The target was a polysaccharide biosynthesis domain-containing protein from a Rhodothermaceae bacterium.

Target sequence: MSRGIDVDFRKLVNSNPGNCSLREYQYIGELIDSLSPGNVLVFGLGNDSPYWMDINSGGRTLFLEDNAYWVQKVKSKNPGITVKEIEYTTKRRQWRRIIDRPDKLQLVLPKTVLDTFWDVIFIDAPRGNKGRFPGRMQSIFSASNLDCKHIIAHDCNRKVERVYFQKFIGQPTHVIDKLFHKVV

Starting binder sequence: MSKRRKRKKYRELFHDILLALRKKEFTEETKEKFKALKELADSFKNPKKRKYLYEQYEFVKKELEKNK

This is the structural model for those sequences.
Amino acid sequence: MSRGIDVDFRKLVNSNPGNCSLREYQYIGELIDSLSPGNVLVFGLGNDSPYWMDINSGGRTLFLEDNAYWVQKVKSKNPGITVKEIEYTTKRRQWRRIIDRPDKLQLVLPKTVLDTFWDVIFIDAPRGNKGRFPGRMQSIFSASNLDCKHIIAHDCNRKVERVYFQKFIGQPTHVIDKLFHKVV
Amino acid sequence: MSKRRKRKKYRELFHDILLALRKKEFTEETKEKFKALKELADSFKNPKKRKYLYEQYEFVKKELEKNK
């Protein structure tokens, strides 16, 4: 068993209220570390992104982000970061109407994403706390059809995220606060 | 073909077919991918996996039939 990572997430937690808890960040970091160097796919780009890159040093860490301004801002601070832009086309309020519409749920994904076996997929995007935001229906559905070993998704305390995770990914193997983890 | 390569090919076909359906692109290429999707789904031996793949296939089939 790994001794756990020597990474201090307290600054990240304190600077980003409302995001992952300390316990959640530590869990994600330990999971990635246990599989490093590996293939890590992250839906979302944020202040946590350098942490995942560093923990997976020597591996492949790819971020999928829809906010072009944020992509440029994070890339300028982290020149080695690998980011692909994607587009979300839903609104969270549609979630009941589209749950049986794979044609509306499928993201346009780069071929390299489709062709890679992902040791870990981390779903932390897009925003879904209001009906006008895209919601995580598309990221959860699309991740469920990728070749992977571990899927983790944040904000699964929310009904839409929980229902979509359970339907498309399955019963979580572990639950850590708001984080669902499925071993595939 | 290996199980991993069959899953990869199925995933690529399903992705492309779903995007074509969204764009209402009911071409001969889409029909060819649809046929290949069925053949690949049939080739998986695990019953739970086959059932899931057939559900996806049946969705595509119904959408194509609506647009004949």
């Amino acid at each position: 068993m790994s001794r756990g990572i020597d990474v201090d997430f307290r600054k990240l937690v304190n600077s980003n209220p409302g995001n992952c808890s300390l316990r959640e960040y530590q869990y994600i970091g330990e999971l990635i570390d246990s599989l490093s160097p590996g293939n890590v796919l992250v839906f979302g780009l944020g202040n946590d992104s350098p942490y995942w890159m560093d923990i997976n040093s020597g591996g492949r860490t790819l971020f999928l982000e829809d906010n072009a301004y944020w992509v440029q801002k994070v890339k300028s601070k982290n020149p080695g970061i690998t980011v692909k832009e994607i587009e979300y086309t839903t609104k969270r309020r549609q979630w009941r109407r589209i749950i049986d519409r794979p044609d509306k749920l499928q993201l346009v994904l780069p071929k390299t994403v489709l062709d890679t076996f992902w040791d870990v997929i981390f779903i932390d995007a897009p925003r879904g706390n209001k009906g006008r935001f895209p919601g995580r229906m598309q990221s959860i559905f699309s991740a469920s059809n990728l070749d992977c070993k571990h899927i983790i998704a944040h904000d699964c305390n929310r009904k839409v995220e929980r229902v979509y995770f359970q339907k498309f990914i399955g019963q979580p193997t572990h639950v850590i606060d708001k984080l669902f983890h499925k071993v595939v | 073909m290996s199980k991993r390569r069959k899953r990869k090919k199925y995933r690529e076909l399903f992705h492309d077919i779903l995007l074509a359906l969204r764009k209402k692109e009911f071409t001969e290429e889409t029909k060819e991918k649809f046929k290949a999707l069925k053949e690949l789904a049939d080739s998986f031996k695990n019953p739970k996996k086959r059932k899931y793949l057939y559900e996806q296939y049946e969705f595509v089939k119904k959408e194509l039939e609506k647009n004949k």

Every structure and binding outcome described here was predicted by computation, and none was measured.

## Mutant 1: R11W

The binder's R11, on helix 1, hydrogen-bonded to the backbone of target L114 and lay against N145, L146 and D147. R11W was flagged for a large predicted loss of affinity, and the starting design remained the template. The mutant could not be placed reliably on the target. A rigid indole probably could not reproduce arginine's long reach to the backbone.

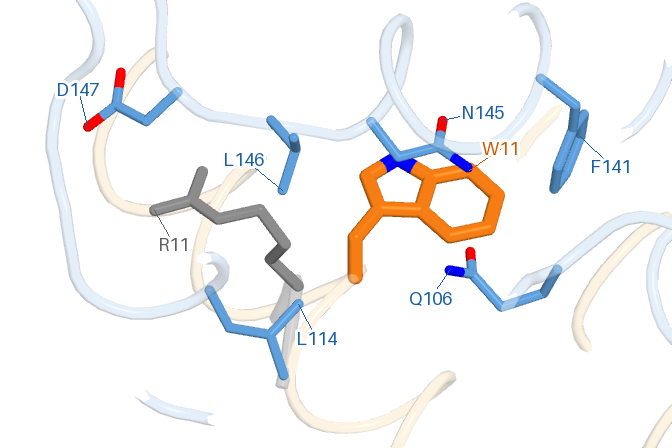
R11W is shown beside target L114, N145, L146 and D147, with the old side chain gray, the new one orange and target residues blue. Throughout, dashed lines are the polar contacts of just the one model drawn; the text counts only contacts that most of the models share.

## Mutant 2: E12D

The binder's E12, also on helix 1, formed a salt bridge with target K111 but sat near the like charge of D115. Under E12D, predicted affinity moved sharply downward, and the change was dropped. No dependable binding mode emerged. The shorter acid may have reached K111 less easily while still repelling D115.

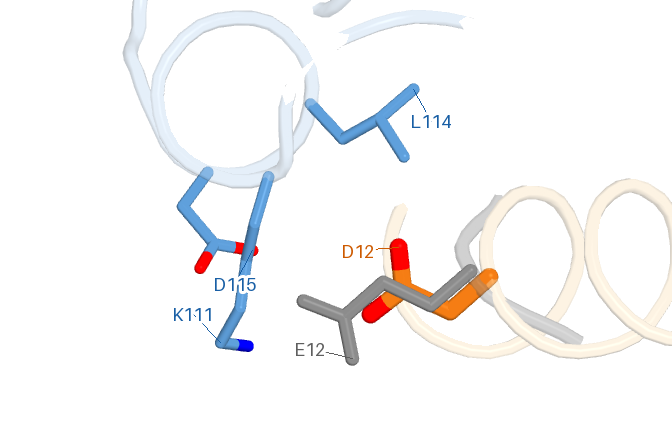
E12D is shown with target K111, L114 and D115.

## Mutant 3: L18F

Farther along helix 1, the binder's L18 nestled against target P102, D103, Q106 and F141. In the model, L18F made the binder far less sticky toward the target, so leucine stayed. The complex was too uncertain to assign contacts, but a flat ring may have been too large for this site.

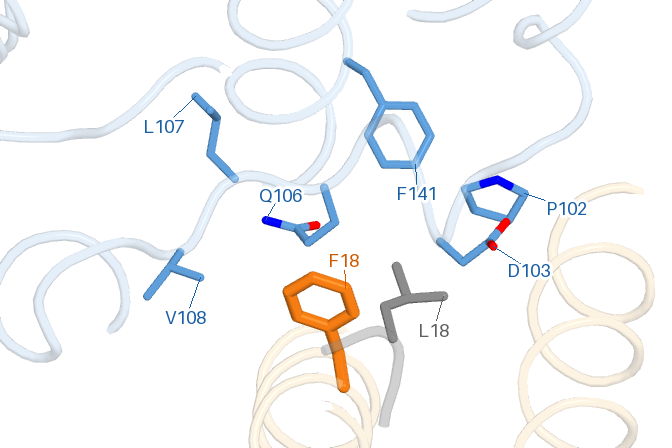
L18F is shown among target P102, D103, Q106 and F141.

## Mutant 4: L18I

L18I replaced the same leucine, resting on target P102, D103, Q106 and F141, with its isomer. It was flagged for a predicted affinity loss and set aside. Again the binder had no reliable placement. Isoleucine matches leucine in volume but branches nearer the backbone, suggesting that shape mattered as well as size.

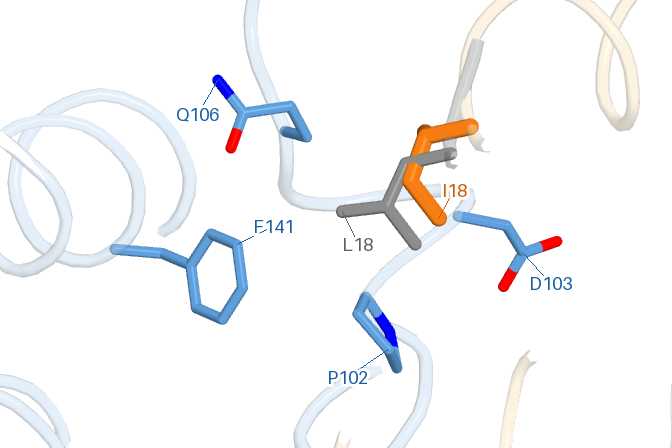
L18I is shown with target P102, D103, Q106 and F141.

## Mutant 5: L18W

L18W put the largest side chain where leucine met target P102, D103, Q106 and F141. Computed affinity fell steeply, leaving the template unchanged. The model found no convincing complex. As with phenylalanine, crowding was a plausible cause.

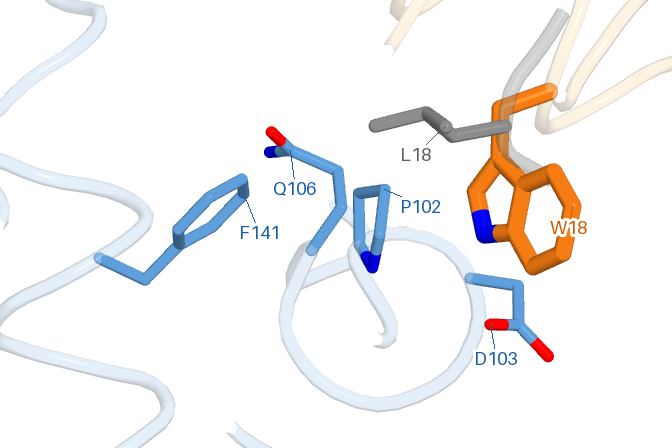
L18W is shown against target P102, D103, Q106 and F141.

## Mutant 6: E12F

E12F removed the binder's acid that paired with target K111 and lay close to D115. It rendered the modelled binder far stickier, and this mutant became the template. F12 packed against K111, L114 and D115 on a target helix, while the binder's R22 gained packing against D103. Relieving the repulsion and covering L114 and the hydrocarbon stem of K111 apparently outweighed the lost salt bridge.

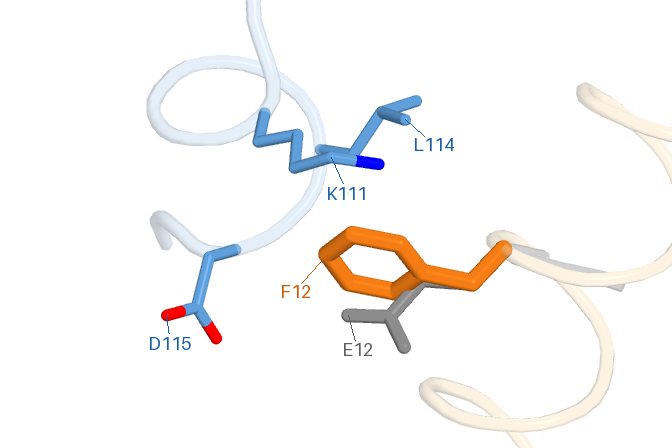
E12F is shown beside target K111, L114 and D115.

## Mutant 7: F14Y

The binder's F14, on helix 1, only grazed target P102, F141 and N145. F14Y was flagged for a predicted affinity gain and joined E12F in the template. Y14 settled against N145. The hydroxyl may have suited this partly polar surface and extended the ring's reach, although no new hydrogen bond appeared.

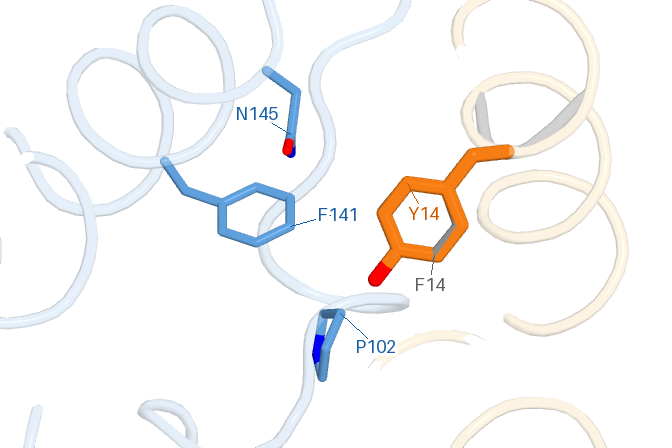
F14Y is shown near target P102, F141 and N145.

## Mutant 8: R4V and L19R

Both changes lay on helix 1, where the binder's R4 formed a salt bridge with target D147 and L19 rested on Q106 and V108. Under R4V and L19R, predicted affinity dropped sharply, and neither was kept. No trustworthy arrangement of the complex was found. Losing the ion pair or placing a charge against nonpolar V108 could each have hurt, and their effects could not be separated.

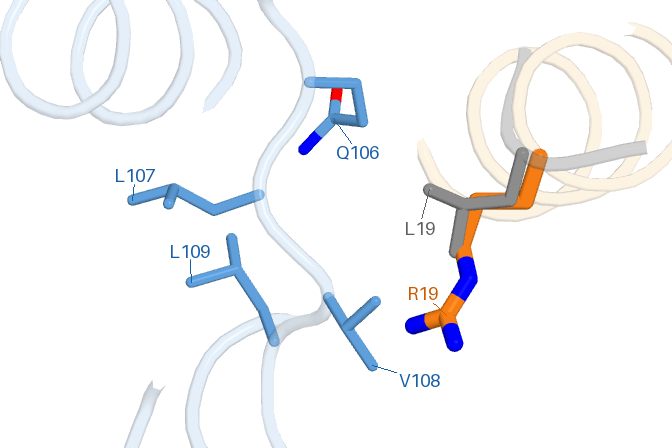
L19R is shown with target Q106, L107, V108 and L109, with the mutant overlaid on the template's pose.

## Mutant 9: F26Y

The binder's F26 sat in a loop and made no lasting contact with the target. F26Y left the modelled binder about as sticky as before and was not adopted. Y26 also stayed clear of the interface, so its hydroxyl presumably had no target partner.

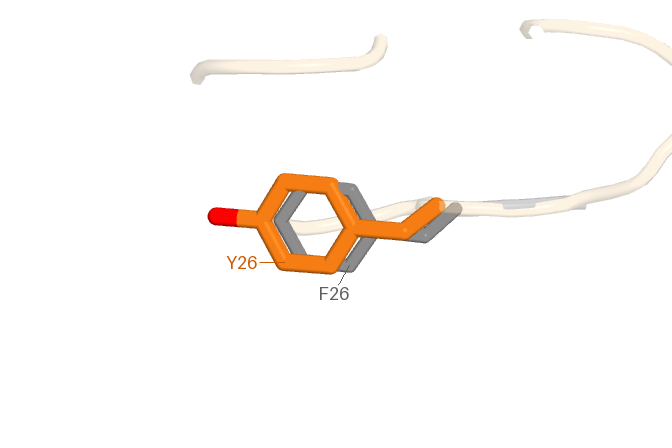
F26Y is shown, with no target residue near enough to draw.

## Mutant 10: L21F

The binder's L21, on helix 1, only brushed target D103. L21F was flagged for a large predicted affinity loss, and the template stood. F21 touched D103 just as lightly, while the binder's H15 lost its packing against target L109. These small differences did not explain so large a fall, though the ring may have disturbed the binder's own packing.

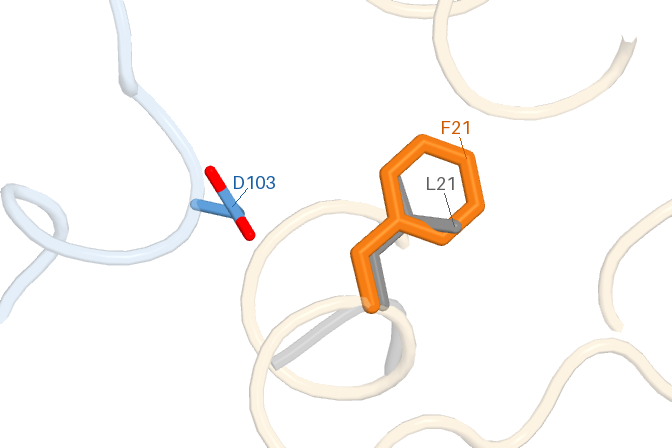
L21F is shown beside target D103.

## Mutant 11: F12W and L18N

The binder's F12 covered target K111, L114 and D115, and L18 met P102, D103, Q106 and F141. Under F12W and L18N, computed affinity moved downward, so both were discarded.

W12 still packed on K111 and L114 and hydrogen-bonded to D115. N18 kept P102 and Q106, hydrogen-bonding to the latter, but lost D103 and F141. Elsewhere, the binder's R11 gained a salt bridge and packing with D147, and Y14 reached F141. However, its Y52 lost a hydrogen bond to N145, and F59 left R101 and D103. The new polar contacts apparently did not repay these losses, though neither change could be blamed alone.

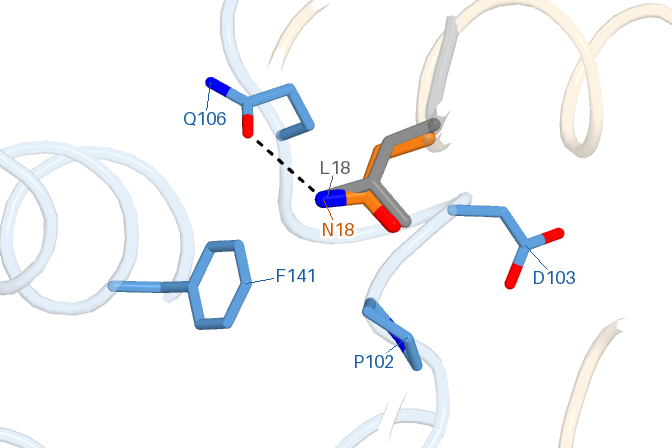
L18N is shown among target P102, D103, Q106 and F141.

## Mutant 12: R11A

The binder's R11 hydrogen-bonded to the backbone of target L114 and packed against N145 and L146. In the model, R11A made the binder less sticky, and arginine was retained. A11 merely skimmed L114 and N145. The binder's R7 and K8 now touched D147, but K8 lost its salt bridge to D115, F12 lost its packing there, and Y52 lost its hydrogen bond to N145. The long arginine seemed to steady neighbouring contacts as well as making its own.

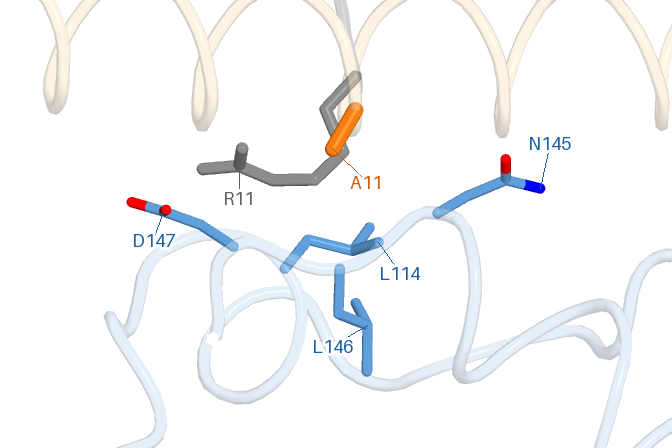
R11A is shown with target L114, N145, L146 and D147.

## Mutant 13: Y52K and F59W

On helix 3, the binder's Y52 hydrogen-bonded to target N145, and F59 lay against R101, P102 and D103. The pair Y52K and F59W was flagged for a predicted affinity gain, and both entered the template.

K52 kept the bond to N145 and added one to the backbone of S144. W59 preserved the old packing and hydrogen-bonded to the backbone of D100, while the binder's R11 gained packing against D147. The lysine amine and indole NH probably helped by reaching backbone carbonyls without sacrificing existing contacts, but neither change was tested alone.

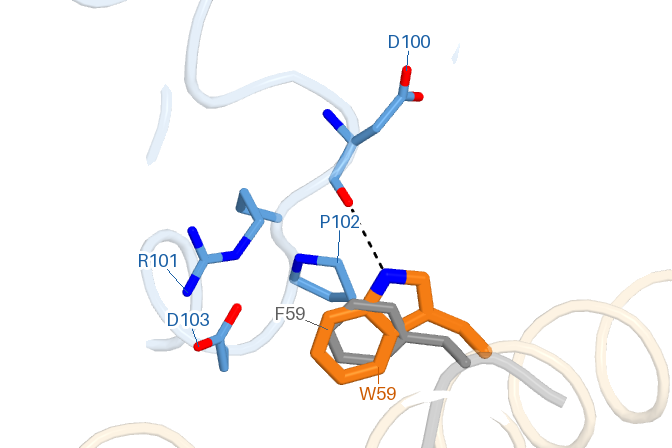
F59W is shown against target D100, R101, P102 and D103.

## Mutant 14: F12L and R22Q

The binder's F12 spanned target K111, L114 and D115. Its R22, on helix 1, packed against D103 and hydrogen-bonded to the backbone of D103, K104 and Q106. Under F12L and R22Q, predicted affinity declined, and the template was unchanged.

L12 reached only L114, and Q22 lost the bond to K104. The binder also gave up the K8 salt bridge to D115, H15 packing on L109 and L18 packing on D103. Both replacements covered less of the target, so either could have contributed.

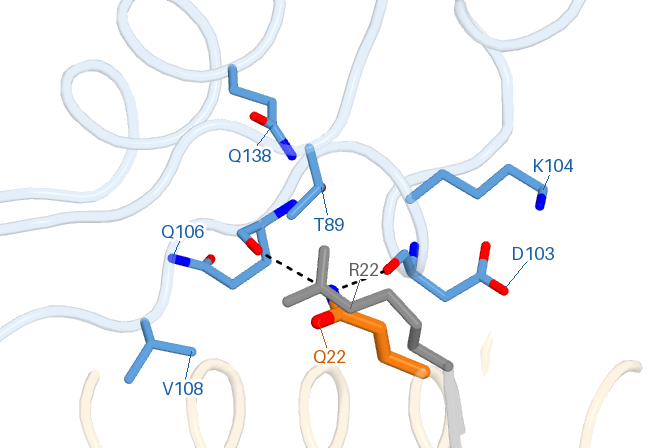
R22Q is shown with nearby target residues, including D103, K104 and Q106.

## Mutant 15: L19V and L53Q

The binder's L19 touched target Q106 and V108, whereas L53, on helix 3, had no persistent target contact. L19V and L53Q together left the modelled binder no more or less sticky, and neither was carried forward. V19 held V108 but lost Q106, and Q53 remained off the interface. A smaller nonpolar group at position 19 appeared sufficient, at least in this pairing.

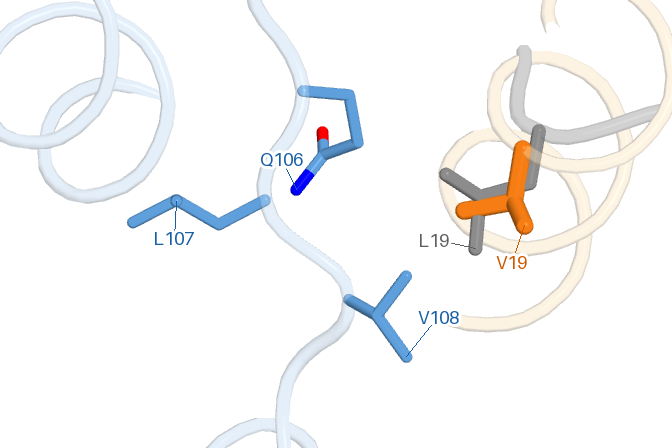
L19V is shown beside target Q106, L107 and V108.

## Mutant 16: R11E and Q56A

The binder's R11 bonded to the backbone of target L114, packed against L146 and D147, and formed a salt bridge with D147. Its Q56, on helix 3, hydrogen-bonded to N145. R11E with Q56A was flagged for a large predicted affinity loss, and both were rejected.

E11 kept the packing and bonded to the D147 backbone, but lost the L114 bond and brought a negative charge close to D147. A56 no longer engaged the target, and the binder's K52 also lost its bond to N145. Charge repulsion and the released N145 were both plausible causes.

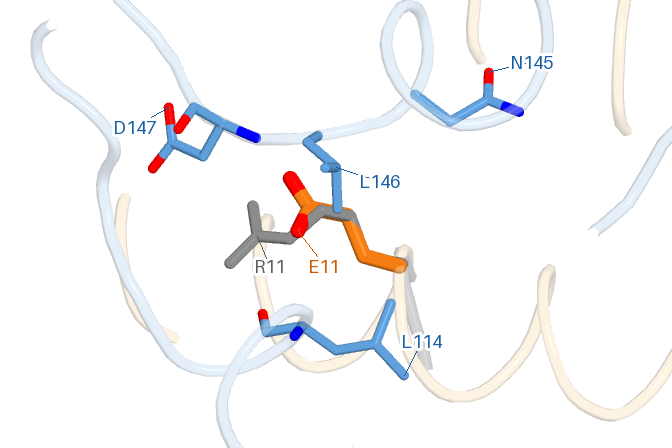
R11E is shown with target L114, N145, L146 and D147.

## Mutant 17: R4E

In this template, the binder's R4 no longer made a stable contact with the target. Under R4E, predicted affinity scarcely moved, and the change was not kept. E4 found no lasting partner either, which probably explained why reversing the charge was tolerated.

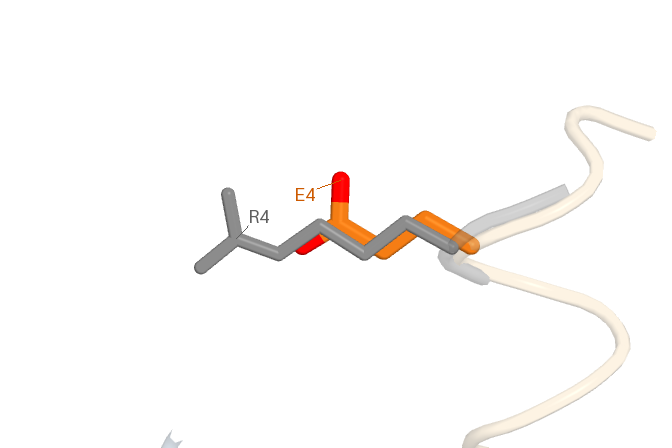
R4E is shown, with no target residue within drawing range.

## The resulting design

The best design overall was mutant 13, carrying E12F, F14Y, Y52K and F59W. Its predicted binding was far stronger than that of the starting design, and its interface was modelled with confidence.

Final binder sequence: MSKRRKRKKYRFLYHDILLALRKKEFTEETKEKFKALKELADSFKNPKKRKKLYEQYEWVKKELEKNK

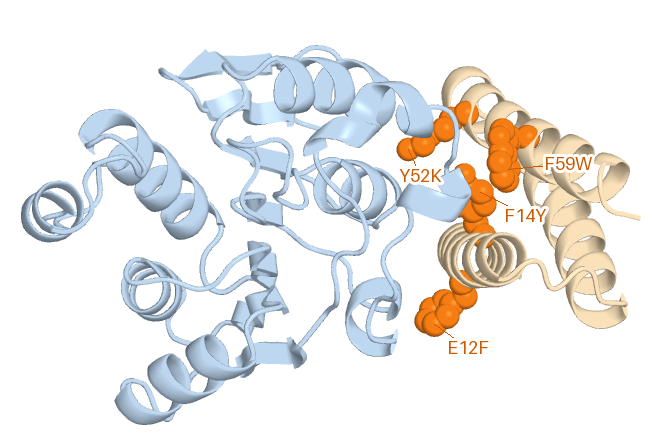
The whole final complex is shown with the target pale blue, the binder pale orange and the side chains that differ from the start as orange spheres.

## What this target wanted

On the binder's helix 1, the predictions favored arginine at 11 to reach the target's L114 backbone and D147, phenylalanine at 12 to cover K111, L114 and D115, and tyrosine at 14 against F141 and N145. At 18, leucine fitted the site around P102 and F141 better than its isomer or the aromatics tried. The binder's H15 and R22 bonded to the target backbone between D103 and L109, a nonpolar residue at 19 covered V108, and K8 paired with D115, although these positions were not tested individually.

On helix 3, the predictions favored K52 and W59 together, hydrogen-bonding to the backbones of target S144 and D100, with Q56 holding N145. The binder's E63 remained near the like charge of target D103 and was never changed.

The predictions argued against an acid at binder position 12, replacing R11 or L18, and phenylalanine at 21. Mutants that put an acid beside target D147 or a charge against V108 also fared badly, though each carried a second change. Binder positions 4, 26 and 53 appeared tolerant of the changes tried while they lay off the interface.